# Designing a minibinder for a Paenibacillus AraC family regulator

The target is an AraC family transcriptional regulator from Paenibacillus, possibly a single domain of it.

Target sequence: MALRRFKEKLDTGFAAEFRITELAEQTGFSAVYLRRTFAARYGCSPKEYLDQLRNEHAVRRLRFTDDSITDIARACGYSDVYQFSKAFKKRNGFSPTEYRRMHGG

Starting binder: SSSSILDELLRFLIKFLIDYLVEQIGDDIDEAEVEAALANREVGIAYLRRLRPRHRAARRRRGRRGRRRGRRRR

Predicted starting complex, target first:
Amino acid sequence: MALRRFKEKLDTGFAAEFRITELAEQTGFSAVYLRRTFAARYGCSPKEYLDQLRNEHAVRRLRFTDDSITDIARACGYSDVYQFSKAFKKRNGFSPTEYRRMHGG
Amino acid sequence: SSSSILDELLRFLIKFLIDYLVEQIGDDIDEAEVEAALANREVGIAYLRRLRPRHRAARRRRGRRGRRRGRRRR
Repeated sequence: MALRRFKEKLDTGFAAEFRITELAEQTGFSAVYLRRTFAARYGCSPKEYLDQLRNEHAVRRLRFTDDSITDIARACGYSDVYQFSKAFKKRNGFSPTEYRRMHGG
Repeated sequence: SSSSILDELLRFLIKFLIDYLVEQIGDDIDEAEVEAALANREVGIAYLRRLRPRHRAARRRRGRRGRRRGRRRR
């Protein structure tokens, strides 16, 4: 409990690996097996899927709410708005602010 | 809605694994147990633990079949 009180939100790849490892430990399956079977079924890694979920949540909030970019970044699990903006631009071709101006509405 | 993205990932992973194992086992699957497992995370994890030995047995049947095909009759 107290060990996790400073919840780090800046490491998205670590978060996906942590959930896979956690599930493996709780069920007795190996993490390697889980990653392999997940990728075989969905064509992407759990990390890639998490990144997709984050992007879908970000896009939805940008288009359909007035939430600030800071609040959206926080909701998507980023502790740093700058890191969020860079990741979003890399994936979507536009910064969050640019995307909202073009598609918000 | 907020920091629930990680919980959403975990629920998806549990559902994925249940669906995958049920397909791999193929028989003697109780639909009511599956529904209960999908509805509650702790029930889902417990169900996955019970499916594990059945999945290993199903894998052995496949491995045995693959070994038999190795060099047969030629």

All structures and binding outcomes here are computed predictions, not experimental measurements.

## The binder's helices 1 and 3

Problem: Is the I14R/H55R mutant predicted to bind better than the incumbent (the best design so far, here the starting binder)?

Solution: No, far worse, with no reliable pose. Binder I14 only grazes target L23, while binder H55 packs against and hydrogen-bonds to target Y33. Either long, charged arginine could be responsible.

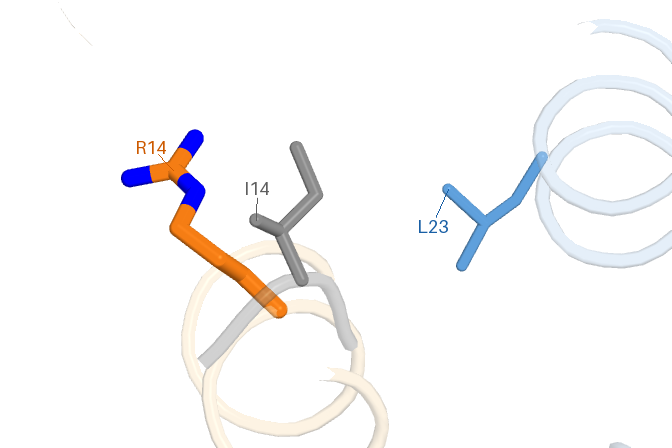
I14R near target L23, overlaid on the earlier pose, with the old side chain gray, the new one orange and target residues blue. Each close-up shows one of several predicted models, with close polar atoms joined by dashes; the text counts only contacts that most of the models share.

Problem: Is complex formation predicted to be favored or disfavored by L13E/L21H?

Solution: Strongly disfavored, and the pose becomes uncertain. Binder L13 rests against target R19, I20 and F38, and binder L21 against target F29. Burying polar groups in these largely oily spots is probably costly.

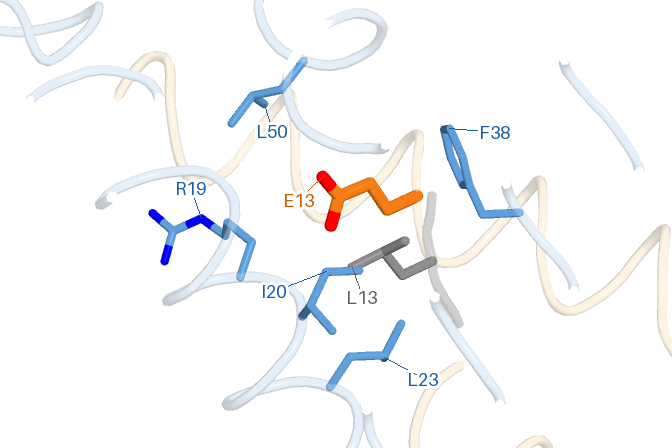
L13E with target R19, I20, L23, F38 and L50.

Problem: Is any binding penalty expected from L6V/L13R?

Solution: Yes, a large one, with no dependable placement. Valine shortens binder L6, which touches target A15 and L50, while binder R13 would bring positive charge beside target R19. Both charges have now fared badly at position 13, suggesting a hydrophobic site, though neither is tested alone.

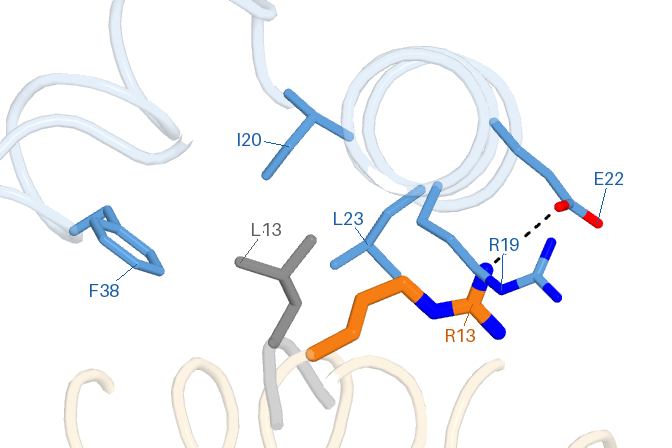
L13R with target R19, I20, E22, L23 and F38.

Problem: How does the Y20F/L48F mutant's predicted binding compare with the incumbent's?

Solution: It is much weaker, and no convincing complex forms. Binder Y20, against target Y33 and T37, loses its hydroxyl, while binder L48, against target T27, becomes a rigid ring. Crowding at position 48 is one possible cause.

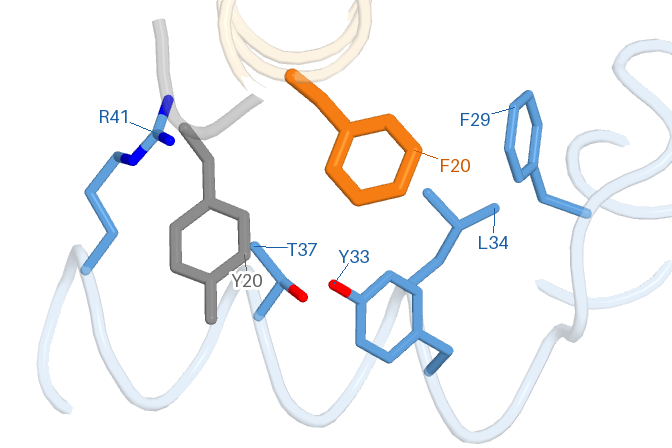
Y20F with target F29, Y33, L34, T37 and R41.

Problem: In which direction does S3G/L6K push predicted binding?

Solution: It stays about level, so the incumbent remains. Binder position 3 makes no lasting contact either way. Binder K6 loses target L50 but keeps target A15 and the backbone hydrogen bond to target R19, so leucine seems dispensable here.

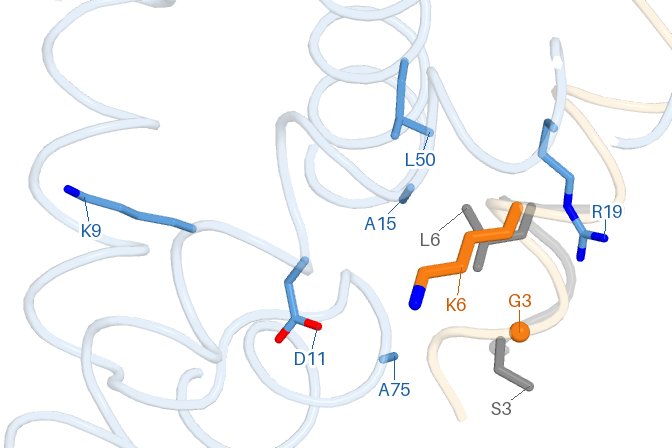
S3G/L6K with target A15, R19, L50 and A75.

## Along the hydrophobic face

Problem: Is the L9F/D19H mutant predicted to bind better than the incumbent?

Solution: Yes, and it becomes the incumbent. Binder F9 keeps leucine's contacts with target A16, R19, Y49 and L50 and also reaches target P46. Binder position 19 gives up a faint contact with target R41, and binder L6 loses its backbone hydrogen bond. Fuller packing by the ring is the likely gain, although D19H may contribute.

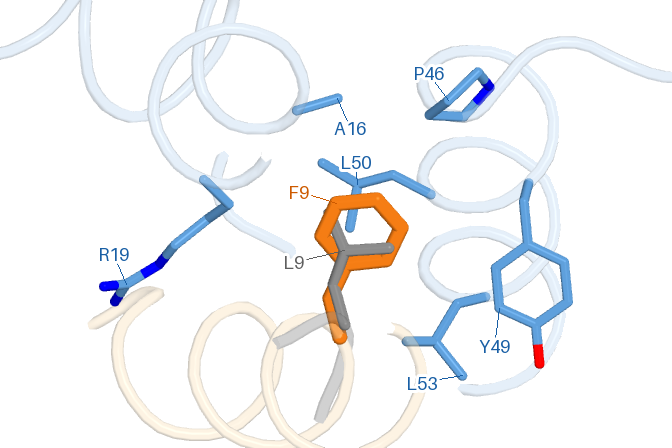
L9F with target A16, R19, P46, Y49, L50 and L53.

Problem: Is complex formation predicted to be favored or disfavored by L48S/R52M?

Solution: Strongly disfavored, with no trustworthy pose. Serine offers less surface than binder L48 to target T27. Binder R52 lies against target G28 and F29 and hydrogen-bonds to the G28 backbone, which methionine's side chain cannot reproduce. Together they probably loosen helix 3's hold on this loop.

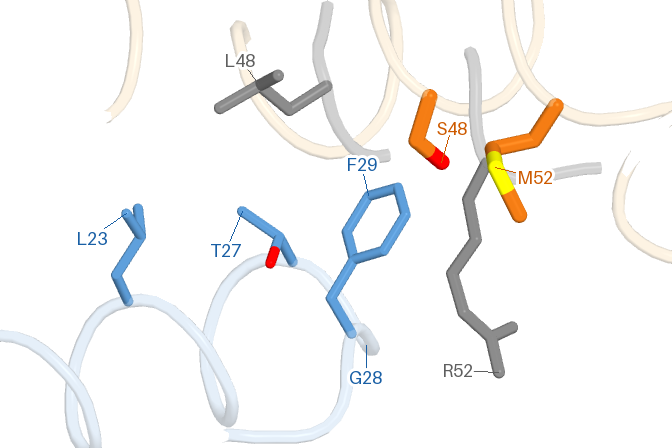
L48S/R52M, overlaid on the earlier pose, with target L23, T27, G28 and F29.

Problem: Is any binding penalty expected from S1E/L17R?

Solution: Yes, a heavy one, and the binder cannot be placed with confidence. Binder S1 merely brushes target A75, whereas binder L17 nestles against target F29 and L34. A charge among those nonpolar side chains is the likelier culprit.

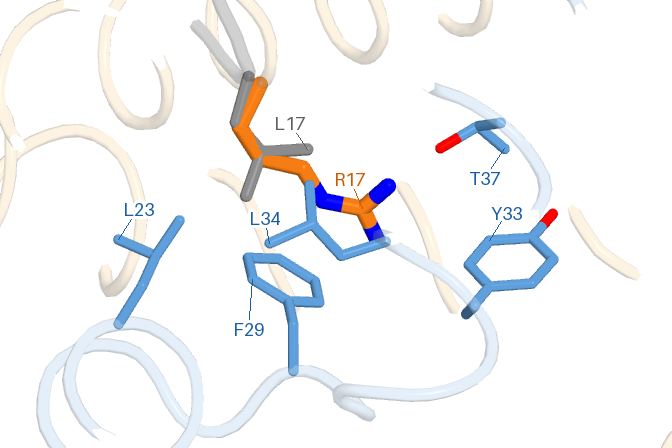
L17R with target L23, F29, Y33, L34 and T37.

Problem: How does the F9S/F16H mutant's predicted binding compare with the incumbent's?

Solution: It is far weaker, with an unresolved pose. Serine would leave the pocket around binder F9 largely empty. Histidine is smaller and more polar than binder F16, which lies against target T37, F38, R41 and Y42. Either loss of hydrophobic surface could matter.

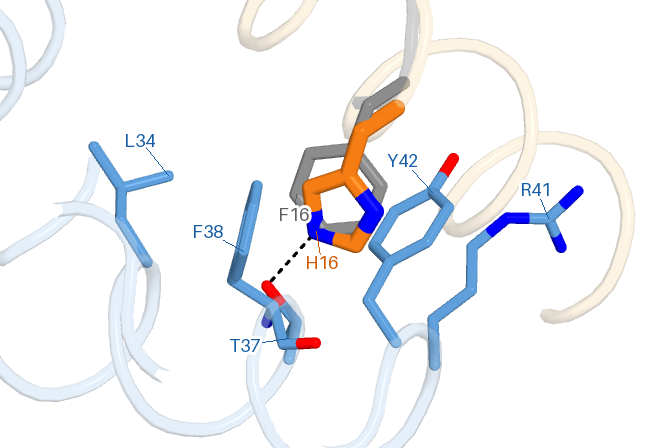
F16H with target L34, T37, F38, R41 and Y42.

Problem: In which direction does E8R/H55N push predicted binding?

Solution: Downward. Binder E8 packs against target L53 and hydrogen-bonds to target H57, but arginine only skims H57. Binder N55 loses histidine's hold on target Y33, and binder Y20 leaves that ring too. Losses at both ends of the interface plausibly add up.

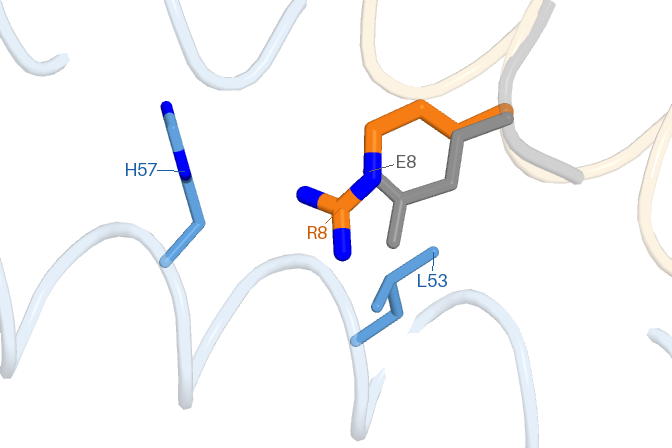
E8R with target L53 and H57.

Problem: Is the Y20P/L48F mutant predicted to bind better than the incumbent?

Solution: No, much worse, and no pose is credible. Proline removes the binder ring beside target T37 and probably distorts helix 1. L48F, beside target T27, has now appeared in two poor mutants, but always with a substitution at position 20, so its own effect is unknown.

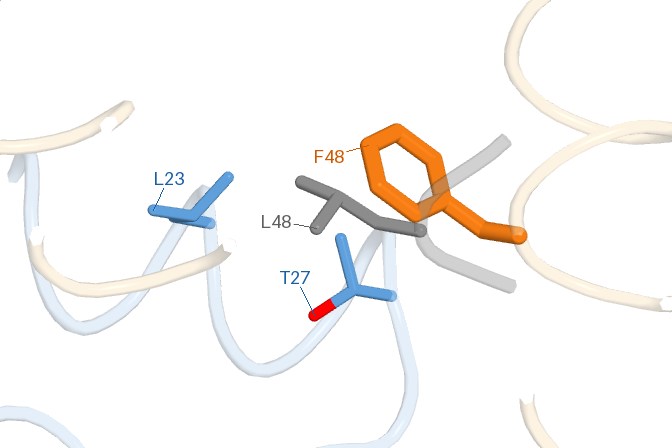
L48F, overlaid on the earlier pose, with target L23 and T27.

## Binder positions 10 and 16 and their surroundings

Problem: Is complex formation predicted to be favored or disfavored by L10W/I45L?

Solution: Favored, and both substitutions are carried forward. Binder L10 touches only target R19, whereas tryptophan's broad ring also covers target E22 and L23. Binder L45 keeps target Q26 but releases T27. Binder L17 gains contact with target L23, and binder Y20 hydrogen-bonds to target Y33. The wider coverage may explain the gain, though W10 is not isolated.

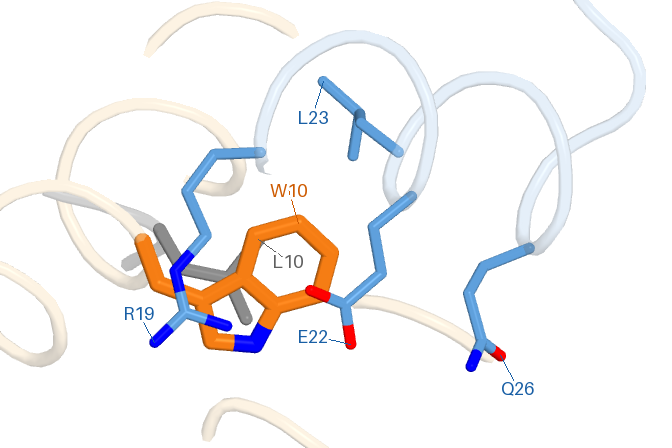
L10W with target R19, E22, L23 and Q26.

Problem: Is any binding penalty expected from F16Y/H55I?

Solution: None; predicted binding improves, and this mutant becomes the incumbent. Binder Y16 stays against target F38 and Y42 and adds hydrogen bonds to target T37 and the L34 backbone. Binder I55 trades target Y33 for nonpolar contact with F29. Binder Y20 shifts from target Y33 to R41, and binder S2 forms a backbone hydrogen bond with target A75. Either substitution could help, and contact with Y33 appears dispensable.

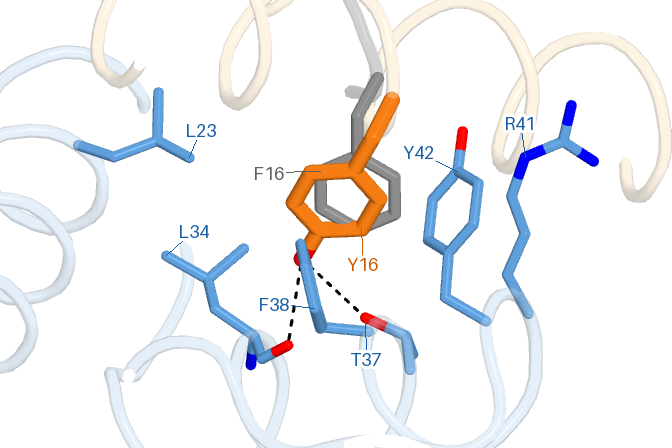
F16Y with target L23, L34, T37, F38, R41 and Y42.

Problem: How does the W10I/Y16F mutant's predicted binding compare with the incumbent's?

Solution: It is weaker. Binder I10 retains target R19 but no longer reaches E22 or L23, and binder F16 lacks the hydroxyl for tyrosine's hydrogen bonds. Binder L6 gains contacts while S2, E8 and F9 lose some. This supports keeping W10 and Y16 without separating their contributions.

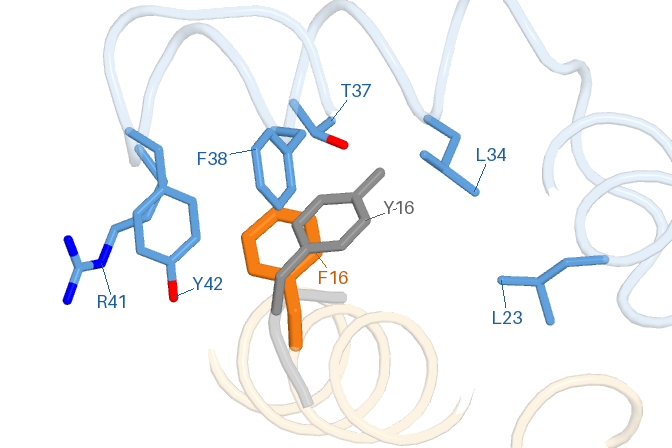
Y16F with target L23, L34, T37, F38, R41 and Y42.

## The center and flanks of the interface

Problem: In which direction does L17V/L45Y push predicted binding?

Solution: Steeply downward. The shorter binder V17 keeps target L23 but loses F29 and L34. Binder Y45 extends beyond target Q26 to E22 and L23, hydrogen-bonding to E22, while binder W10 loses its packing, perhaps displaced. Binder R41 also approaches the like-charged target R19. The new contacts apparently cannot repay these costs.

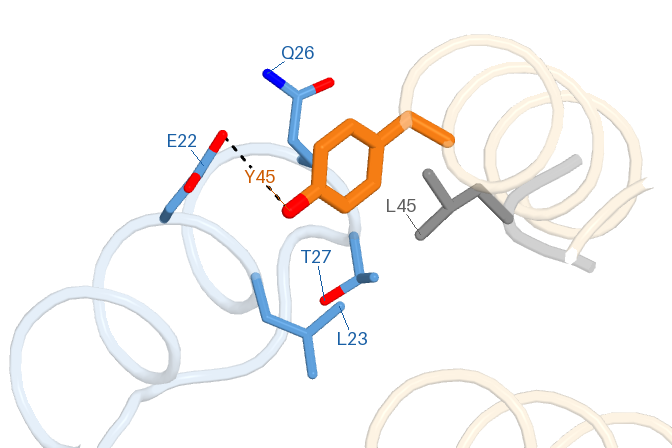
L45Y with target E22, L23, Q26 and T27.

Problem: Is the I5R/R59K mutant predicted to bind better than the incumbent?

Solution: No, far worse. Binder I5 fits against target L53, R54, H57 and C76; arginine swaps all that for a hydrogen bond to the target A75 backbone. Binder S2, E8 and F9 also lose contacts. Binder position 59 hardly meets target Y33 either way, so I5R is the probable cause.

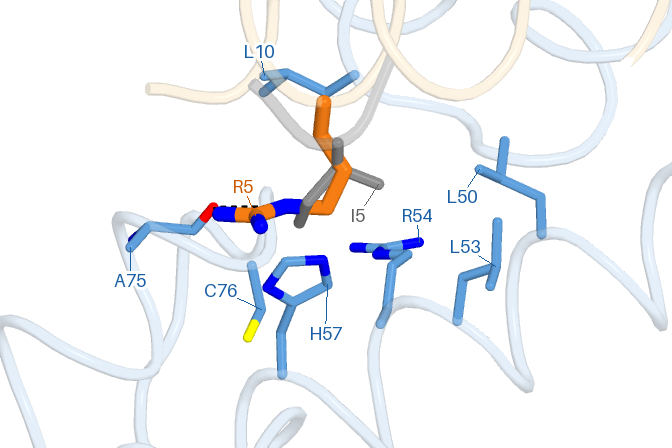
I5R with target L10, L50, L53, R54, H57, A75 and C76.

Problem: Is complex formation predicted to be favored or disfavored by L6E/L17N?

Solution: Strongly disfavored. Binder position 6 exchanges contact with target L10 for a salt bridge to target R54. Polar binder N17 abandons target F29 and only grazes L23, L34 and T37, while binder Y16's hydrogen bonds shift to the target T37 backbone. Every mutant replacing L17 fares badly, suggesting that both its size and its hydrophobicity matter.

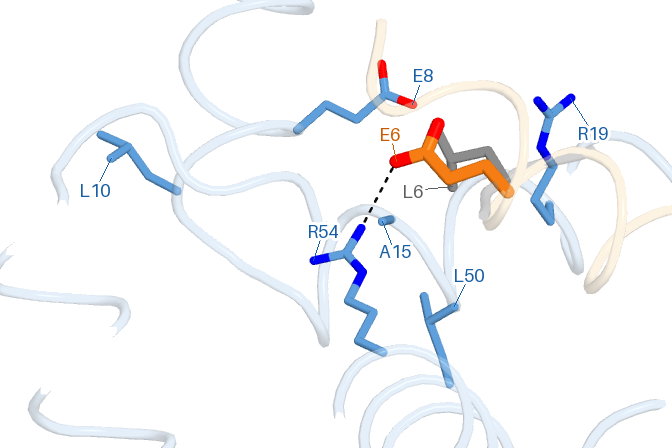
L6E with target E8, L10, A15, R19, L50 and R54.

Problem: Is any binding penalty expected from Y20S/L48H?

Solution: Yes, a large one. Binder S20 loses tyrosine's packing against target T37 and R41. Binder H48 expands from target T27 to Q26 and G28 and hydrogen-bonds to the T27 and G28 backbone. However, binder L45 loses target Q26, binder R49 loses its hydrogen bond there, and binder L17 loses target L34. The missing ring and the rearrangement may both contribute.

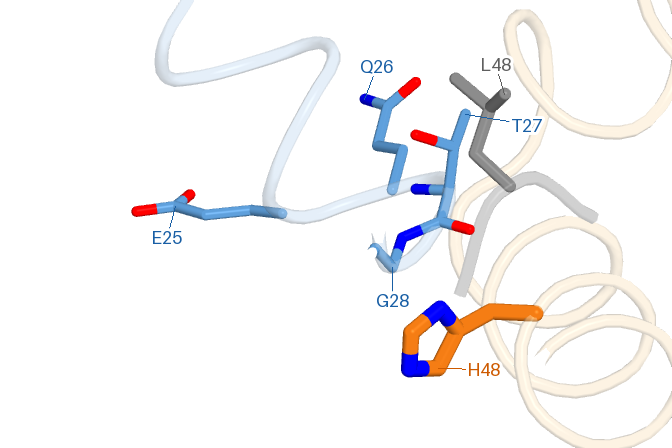
L48H, with the old binder overlaid on the new pose, beside target E25, Q26, T27 and G28.

## The interface as a whole

The best design carries L9F/L10W/F16Y/D19H/I45L/H55I. It is predicted to bind far better than the starting binder, with a confidently modelled interface.

Final binder: SSSSILDEFWRFLIKYLIHYLVEQIGDDIDEAEVEAALANREVGLAYLRRLRPRIRAARRRRGRRGRRRGRRRR

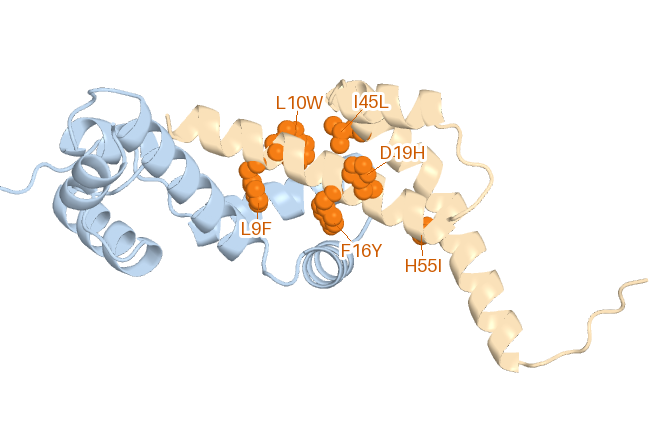
The final complex, with the target pale blue, the binder pale orange and side chains that differ from the start as orange spheres.

Substitutions come in pairs throughout, so preferences at single positions are inferences. The predictions favor a hydrophobic stripe along binder helix 1, with aliphatic side chains at 5, 13, 17 and 21 and aromatic rings at 9, 10, 12, 16 and 20. Binder F9 fills the pocket by target P46, Y49 and L50, W10 covers target R19, E22 and L23, and Y16 combines packing with hydrogen bonds to target T37 and the L34 backbone.

At the edges, the favored design keeps binder E8 by target H57 and binder E23 paired with target R41. On helix 3, medium-sized aliphatic residues at 45, 48 and 55 lie along target Q26, T27 and F29, while binder R49 and R52 hydrogen-bond to the target backbone.

The predictions disfavor charge at binder positions 5, 13 and 17, smaller side chains at 9, 10, 17 and 20, proline within helix 1, and possibly rings at 45 and 48. They also argue against buying a new hydrogen bond or salt bridge at the cost of hydrophobic packing.